The site on this galectin posed a problem of two chemistries: exposed strand edges, whose backbone amides and carbonyls needed hydrogen-bond partners, lay beside greasy side chains that needed cover. The starting minibinder, 65 residues long, had to serve both at once. All structures here were modelled, so every binding effect is a prediction, not a measurement.

Target sequence: MDPVLGSALIDPWTRFHAKPMNGLVATDFVLMHGDTVQVKGRISPDAKDFVVHLGRDRDNLILHFNARFDYQTDENTILNTIVCNSLQDSVWGKEQRITDFPFEQGAKVQLSFIFLSAEIKVKLAEGHEFTFPNRLGLKTISYIKVEGDFRIRALKFL

Starting binder: MPDKIRVLTDRPAVVRMVGDALNIVFDAAAAREPSEVRYVTPSGRSLLLTVPRGPREITVTIEDE

In silico complex, binder last:
Amino acid sequence: MDPVLGSALIDPWTRFHAKPMNGLVATDFVLMHGDTVQVKGRISPDAKDFVVHLGRDRDNLILHFNARFDYQTDENTILNTIVCNSLQDSVWGKEQRITDFPFEQGAKVQLSFIFLSAEIKVKLAEGHEFTFPNRLGLKTISYIKVEGDFRIRALKFL
Amino acid sequence: MPDKIRVLTDRPAVVRMVGDALNIVFDAAAAREPSEVRYVTPSGRSLLLTVPRGPREITVTIEDE
């Protein structure tokens, strides 16, 4: 293995810059406490990660949701972790990591984000859910972005 | 420009371009059933938006597939 070349290729910033994989940005809508937004689509067969952002705008995110598959060896995926955070005036909060990872590369998924006053409830699959605190104290959500190795097919406001 | 994006709706809506984004304003009075908006790219890919009683307005930008 070439540690010098591997180190340059492992740069996480470079991985994010190598995108033609774009999804969707939606604004001007209004989610209130009690409302749900669903994202439906397909994870790419060779996905490294995908991201869902929810918030007021690009600099104020109640939820940064990042599903990380990492790279694969011929044996196993090295890291399968959901990393969540908040962004307030472009400043990241404290990460929460969820290792219960019900995603597979190439699979269809439906993600549900239920906006409550104190938290967002995230439903990933039957029996797989968690919550993330409303650190920003938002009363409405008006921004969603989906990006990364994910092909979005539907965006539903319930 | 005029052939880049097609938007199909099953209820009255005002659709306009704002820069690279598509702004859609729905008639809120019409909702016995969920309204669908199909956004179709020149390449033939589509996005389904479903708005039964949700937002009266949404602005959407879809970048590369």

At the start, binder strand 5 paired through Leu48 and Thr50 with the backbone of target Arg153, Leu155 and Phe157. Strand 6 paired through Thr59 and Thr61 with target Thr27 and Val25. Each mutant was made from the best design so far, called the parent, and every mutation was in the binder.

Together, I5L, T50V and E63L were expected to improve binding. Glu63, in the loop after strand 6, had only grazed target Asn22 and Gly23. In a shifted pose, Leu63 formed a backbone hydrogen bond with Gly23 and lay against it and target Leu24, Val25 and Lys145, plausibly because leucine tolerates burial better than a carboxylate. Val50 kept the threonine's contacts, and loop position 5 had no steady partner before or after. Although no mutation was isolated, all three went into the new parent.

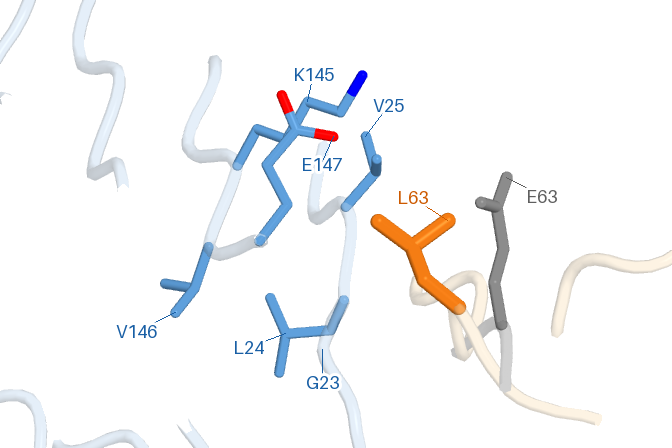
E63L near target Gly23, Leu24, Val25 and Lys145, with the old binder laid onto the new pose, the old side chain gray, the new one orange and target residues blue. The close-ups each come from a single predicted structure, whose polar contacts are dashed; the discussion ignores those that don't recur across predictions.

The predicted effect of D10I with L48I was strongly unfavorable. The mutant could not be placed reliably on the target. Loop residue Asp10 had only brushed target Val4, whereas Leu48 had paired with target Arg153 and Leu155 and rested on Ala154. Branching next to the backbone may have crowded that pairing, though D10I could also have been responsible.

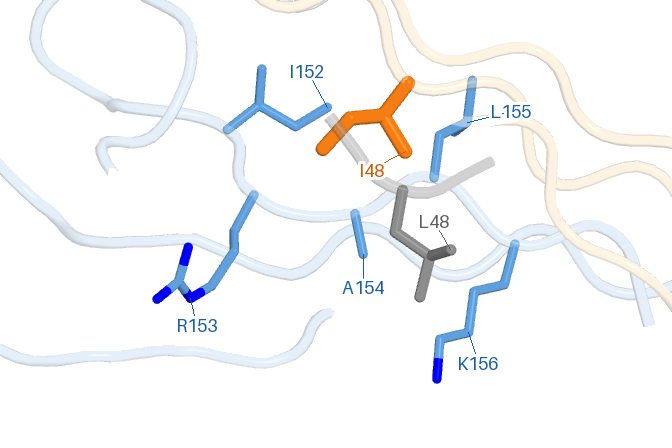
L48I overlaid on the parent's pose, beside target Arg153, Ala154 and Leu155.

Carrying L49F and V60T, the binder was predicted to bind worse than the parent. In strand 5, Leu49 had touched target Leu155 and Phe157, but the bulkier ring met only Leu155 as the pose shifted. Position 60, in strand 6, stayed at the margin of contact. A poorly fitting ring or a hydroxyl near nonpolar surface could have explained the loss.

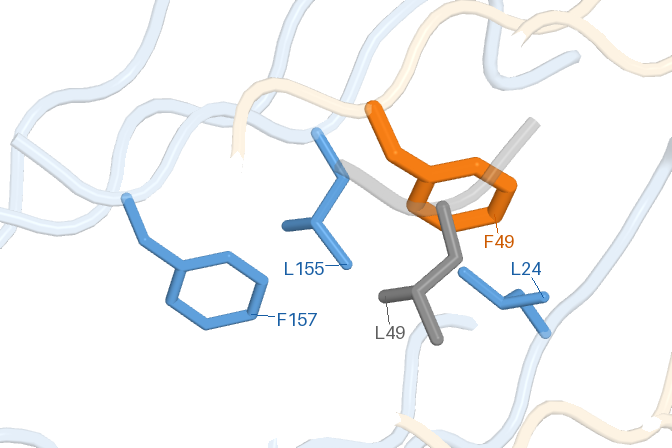
L49F with target Leu24, Leu155 and Phe157.

With L47E, L49F and V50L, modelled recognition of the target deteriorated sharply. Leu47, in strand 5, had nestled among target Met21, Leu24, Ile152, Arg153 and Ala154, while glutamate hardly reached Arg153. The backbone bond to target Leu155 passed from binder Leu48 to Phe49, and Leu50 lacked the valine's backbone bonds. The strand appeared to have slipped, perhaps because a charge could not settle in the leucine's greasy seat.

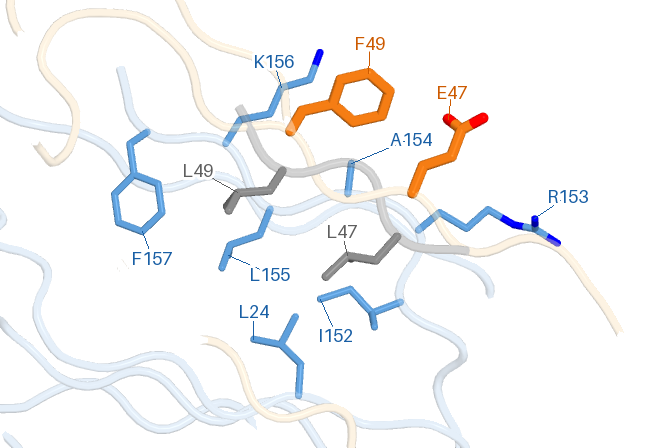
L47E and L49F beside target Leu24 and the stretch from Ile152 to Phe157.

For R6H with L63K, the prediction was that binding went down. Neither residue at loop position 6 held a steady contact. Lys63 retained its hold on target Gly23 but gave up Leu24, Val25 and Lys145. This suggested that the leucine side chain added something beyond backbone pairing, and that a positive charge near target Lys145 was a poor substitute.

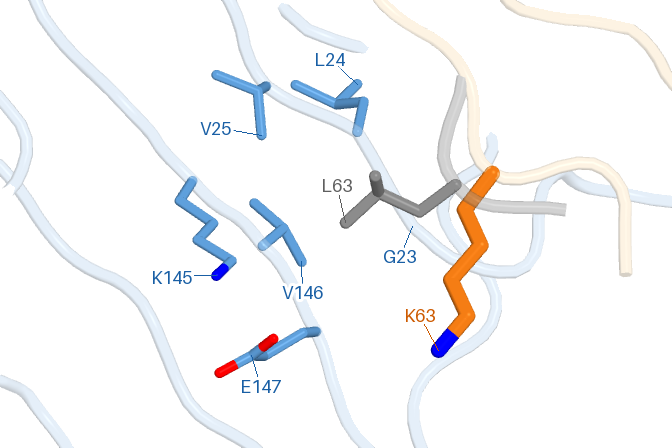
L63K near target Gly23, Leu24, Val25 and Lys145.

The computed estimate was that V50T with E57R weakened binding. Thr50 still paired with target Leu155, but its link to the Phe157 backbone was no longer a backbone-to-backbone bond. In strand 6, Arg57 stayed against target Asp28 and removed the like-charge pairing that Glu57 had made there. That relief and new loop contacts with target Phe29 and Val30 did not rescue the shifted pose, possibly because the hydroxyl disturbed the strand pairing.

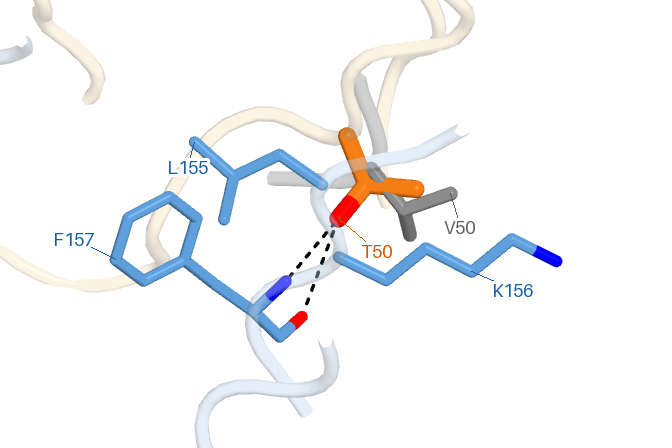
V50T alongside target Leu155, Lys156 and Phe157.

R6K and L49M were expected to leave binding about as it was. Position 6 again had no steady partner. Flexible Met49 only skimmed target Leu155 and lost the leucine's contact with Phe157, so close packing at this position seemed dispensable. The parent was retained.

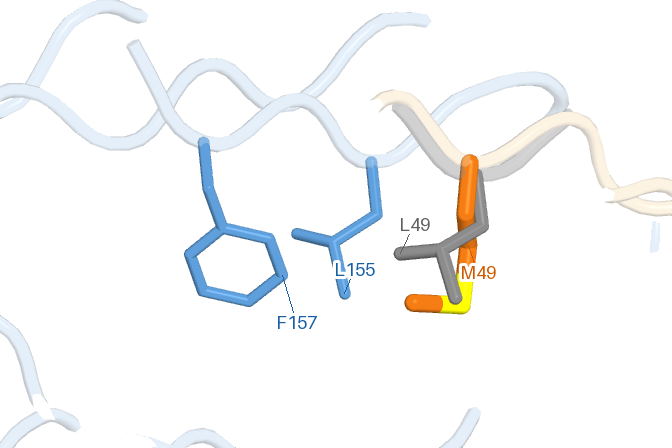
L49M with target Leu155 and Phe157.

The modelled effect of R45P with L47T on binding was highly unfavorable. Arg45, in strand 5, had lain along target Lys19 and Met21 and hydrogen-bonded to the Pro20 backbone. The binder took a different pose, in which neither new residue held a contact. Proline lacks the backbone NH used in strand pairing, and threonine is shorter and more polar than leucine, so either could have loosened this end of the strand.

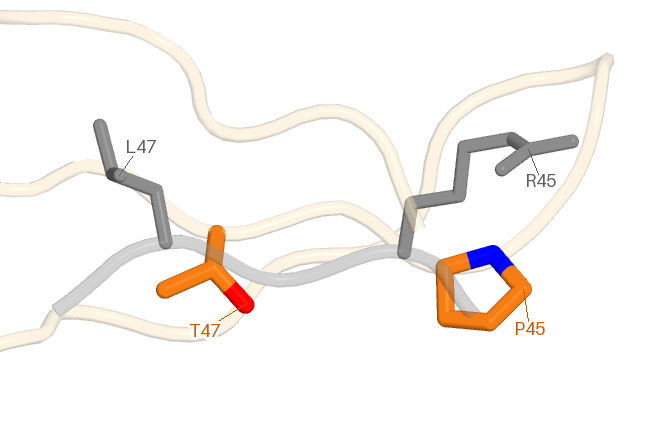
R45P and L47T, with the old binder laid onto the new pose and no target residue near enough to draw.

Carrying E57R and I58V, the binder was predicted to bind much like the parent. Arg57 remained on target Asp28 and added a backbone bond to Phe29. Its strand 6 neighbor, Val58, kept target Phe29 but lost the isoleucine's reach to Ala26 and Phe157. Gains and losses may have cancelled, but removing the like charge had again brought no net benefit, and neither mutation was kept.

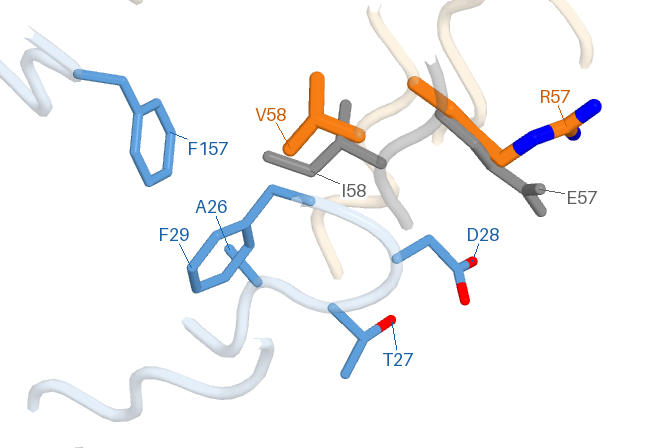
E57R and I58V near target Ala26, Asp28, Phe29 and Phe157.

Once V51I and E57L were made, predicted recognition declined. Position 51, in strand 5, grazed target Phe157 with either side chain, and Leu57 sat on target Asp28 as the glutamate had. Binder Leu49 lost touch with Phe157, but a similar loss had been tolerated with methionine. The contacts offered no clear explanation.

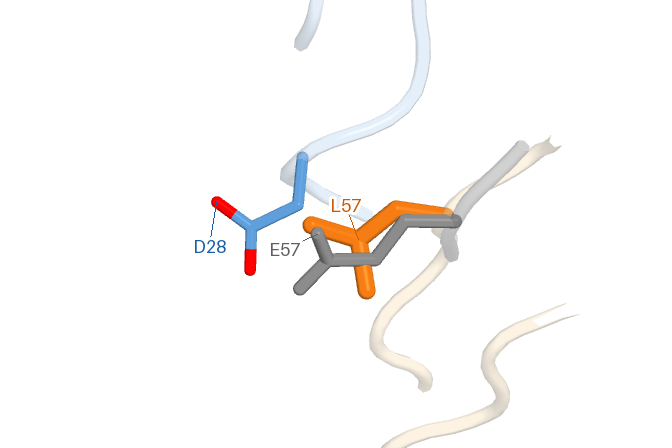
E57L beside target Asp28.

The computed call for L5E, E36V and P42L was that binding fell steeply. No dependable pose emerged. Loop residues Leu5 and Pro42 had lacked steady contacts, and Glu36 in strand 4 had merely brushed target Leu9. Lost contacts could not account for this, though an effect on the binder's own fold was possible.

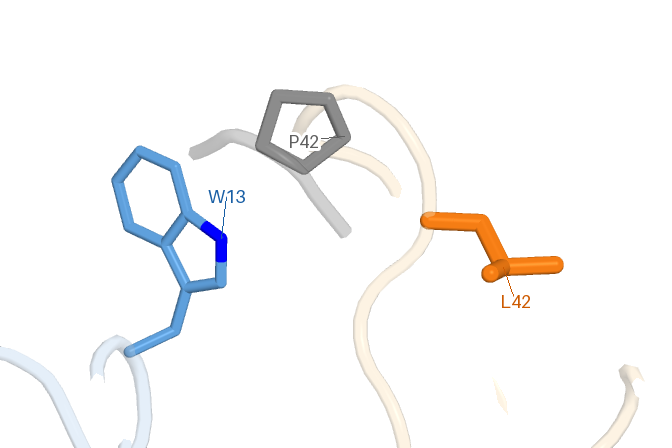
P42L overlaid on the parent's pose, near target Trp13.

S43R with L47R was estimated to weaken binding greatly. This mutant also had no reliable placement. Loop residue Ser43 had made no steady contact, which cast more suspicion on position 47. There, a long, charged arginine would have had to fit between target Met21, Leu24 and Ile152, close to the like charge of Arg153.

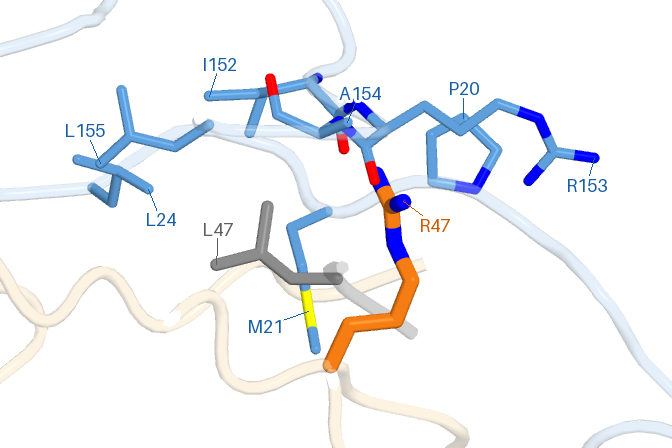
L47R overlaid on the parent's pose, among target Met21, Leu24, Ile152 and Arg153.

N23L and L47V were expected to reduce binding severely. Position 23, in strand 3, lost its faint contact with target Asp28. In a shifted pose, Val47 touched target Met21 and Arg153 but no longer Leu24, Ile152 or Ala154. Being nonpolar was apparently insufficient here, and the leucine's reach or shape seemed to matter too.

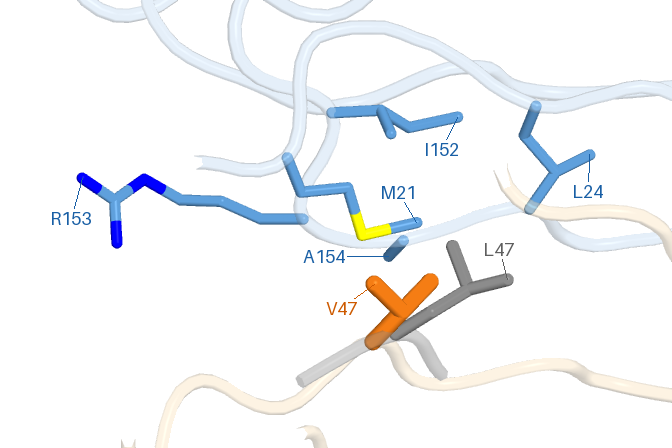
L47V near target Met21, Leu24, Ile152 and Ala154, with the old binder laid onto the new pose.

The predicted effect of I58V with I62S was favorable. This time Val58 held both target Phe29 and Phe157, giving up only Ala26, while Ser62 in strand 6 touched target Met21 as the isoleucine had. Binder Tyr39 and Val60 gained target Met21 and Leu24, respectively, and Leu47 traded target Ile152 for Leu155. Smaller side chains may have let the surfaces settle together, although I58V had brought no gain alongside E57R. This mutant became the parent.

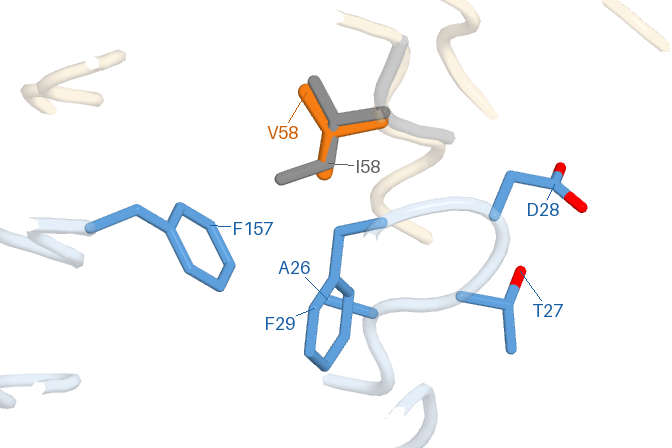
I58V with target Ala26, Phe29 and Phe157.

Carrying A31E and R32Q, the binder was predicted to bind far worse than this parent. Neither loop position had held a steady target contact, yet the mutant had no trustworthy pose. The mutations made the loop more negative, but the interface contacts did not explain the result.

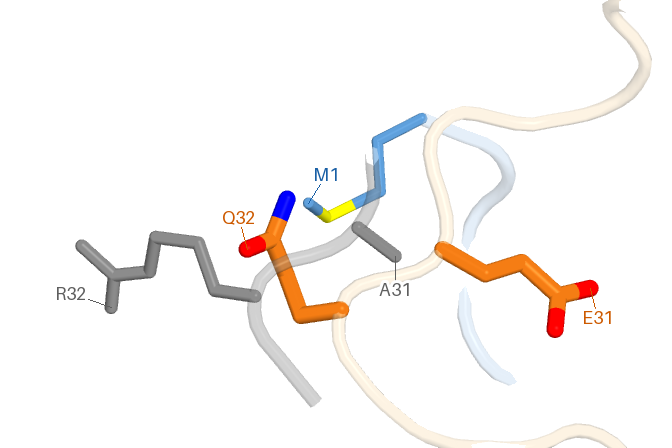
A31E and R32Q overlaid on the parent's pose, near target Met1.

When Y39F and L47I were introduced, modelled recognition deteriorated markedly. Phe39, in strand 4, lost the tyrosine's contact with target Met21, and Ile47 only skimmed target Leu24, Ile152 and Arg153. The pose shifted, and binder Gly44 and Arg45 lost their hydrogen bonds to target Lys19 and Pro20. New contacts near the binder's N-terminus evidently did not compensate.

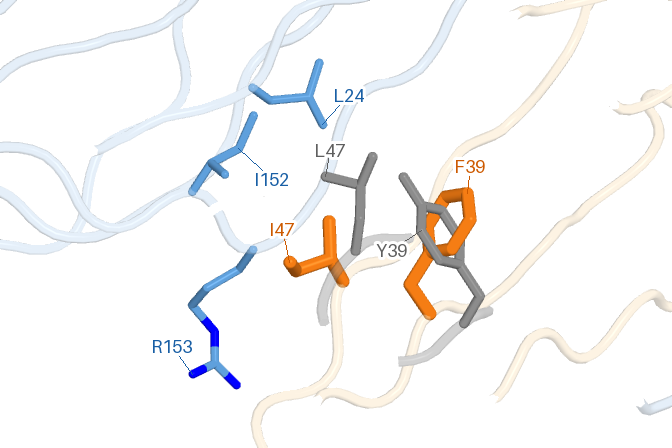
Y39F and L47I with target Leu24, Ile152 and Arg153, the old binder laid onto the new pose.

For P12R with L48V, the prediction was that binding dropped sharply. No convincing pose was found. Pro12 had sat in a loop without steady target contact, while Leu48 had been central to the strand 5 pairing. Valine, like the earlier isoleucine, branches at the beta carbon and may have fitted badly over target Ala154, but neither had been tested alone.

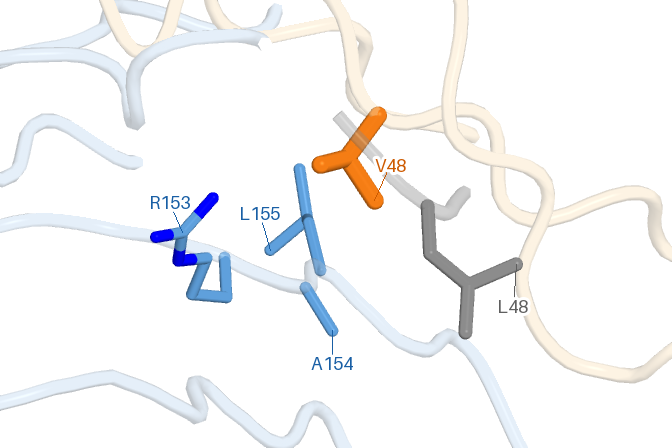
L48V overlaid on the parent's pose, beside target Arg153, Ala154 and Leu155.

The computed estimate was that D3R, D10A and L47I weakened binding. Loop positions 3 and 10 had no steady contacts before or after. Ile47 lay against target Leu24, Ile152 and Ala154 but lost Met21 and Leu155, and the backbone bond from binder Gly44 to target Lys19 again disappeared. Its loss in both L47I mutants suggested that even an isomer of leucine could unsettle the start of strand 5.

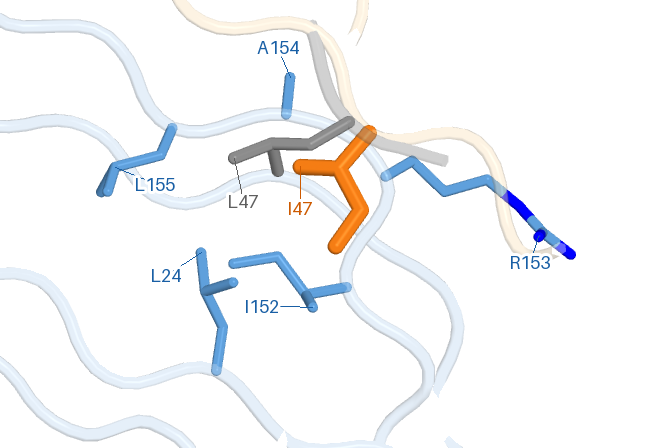
L47I near target Leu24, Ile152, Ala154 and Leu155, with the old binder laid onto the new pose.

P55I and V58L were expected to strengthen binding. Pro55, in the loop between strands 5 and 6, had made no steady contact, whereas Ile55 lay against target Phe29 and Phe157. Leu58 kept both rings as partners, and binder Asp64 gained target Asn22, although binder Leu47, Leu49 and Val60 each gave up some packing. Fuller aliphatic cover of the aromatic pair was a plausible cause, with the credit undivided between the mutations. Both were kept.

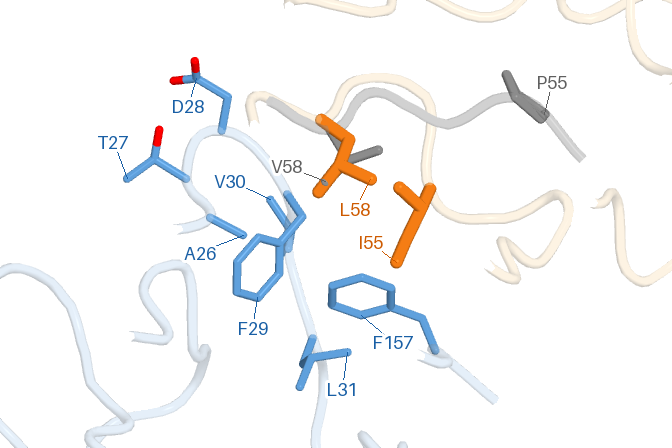
P55I and V58L beside target Ala26, Phe29, Val30 and Phe157.

That mutant was the best design overall, with a confidently modelled interface and predicted binding far better than the start. It carried I5L, T50V, P55I, I58L (by way of valine), I62S and E63L.

Final binder: MPDKLRVLTDRPAVVRMVGDALNIVFDAAAAREPSEVRYVTPSGRSLLLVVPRGIRELTVTSLDE

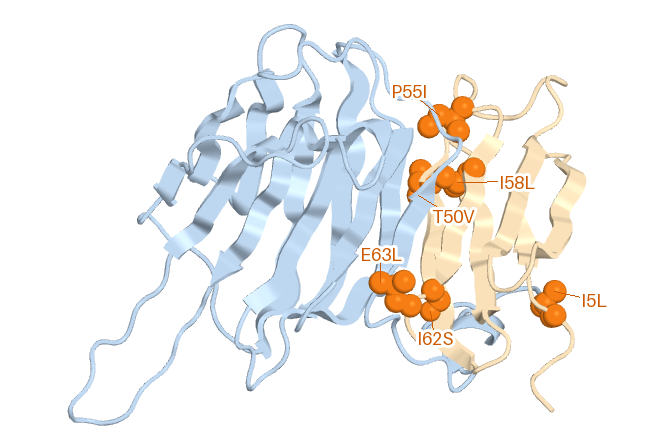
The whole final complex, with the target pale blue, the binder pale orange and side chains that differ from the start as orange spheres.

The predictions favored a binder that paired with both target edges: binder positions 48 and 50 along target Arg153 to Phe157, and 59, 61 and 63 along target Thr27, Val25 and Gly23. Binder residues 44 to 46 extended that grip to target Lys19 and Pro20. Among side chains, the clearest preference was for leucine at 47, against target Met21, Leu24 and Ala154, since every mutant that replaced it fared worse. The best combination also had leucine at 48, valine at 50, aliphatic side chains at 55 and 58 over target Phe29 and Phe157, serine at 62 and leucine at 63. Position 49 tolerated methionine.

The predictions disfavored mutants with charged, polar or beta-branched residues at 47, beta-branching at 48, proline at 45, phenylalanine at 49 or lysine at 63. Removing the like charge between binder Glu57 and target Asp28 never gave a net gain, and loops outside the interface were not always safe to alter. Because mutations always came in groups, each of these preferences remained an inference.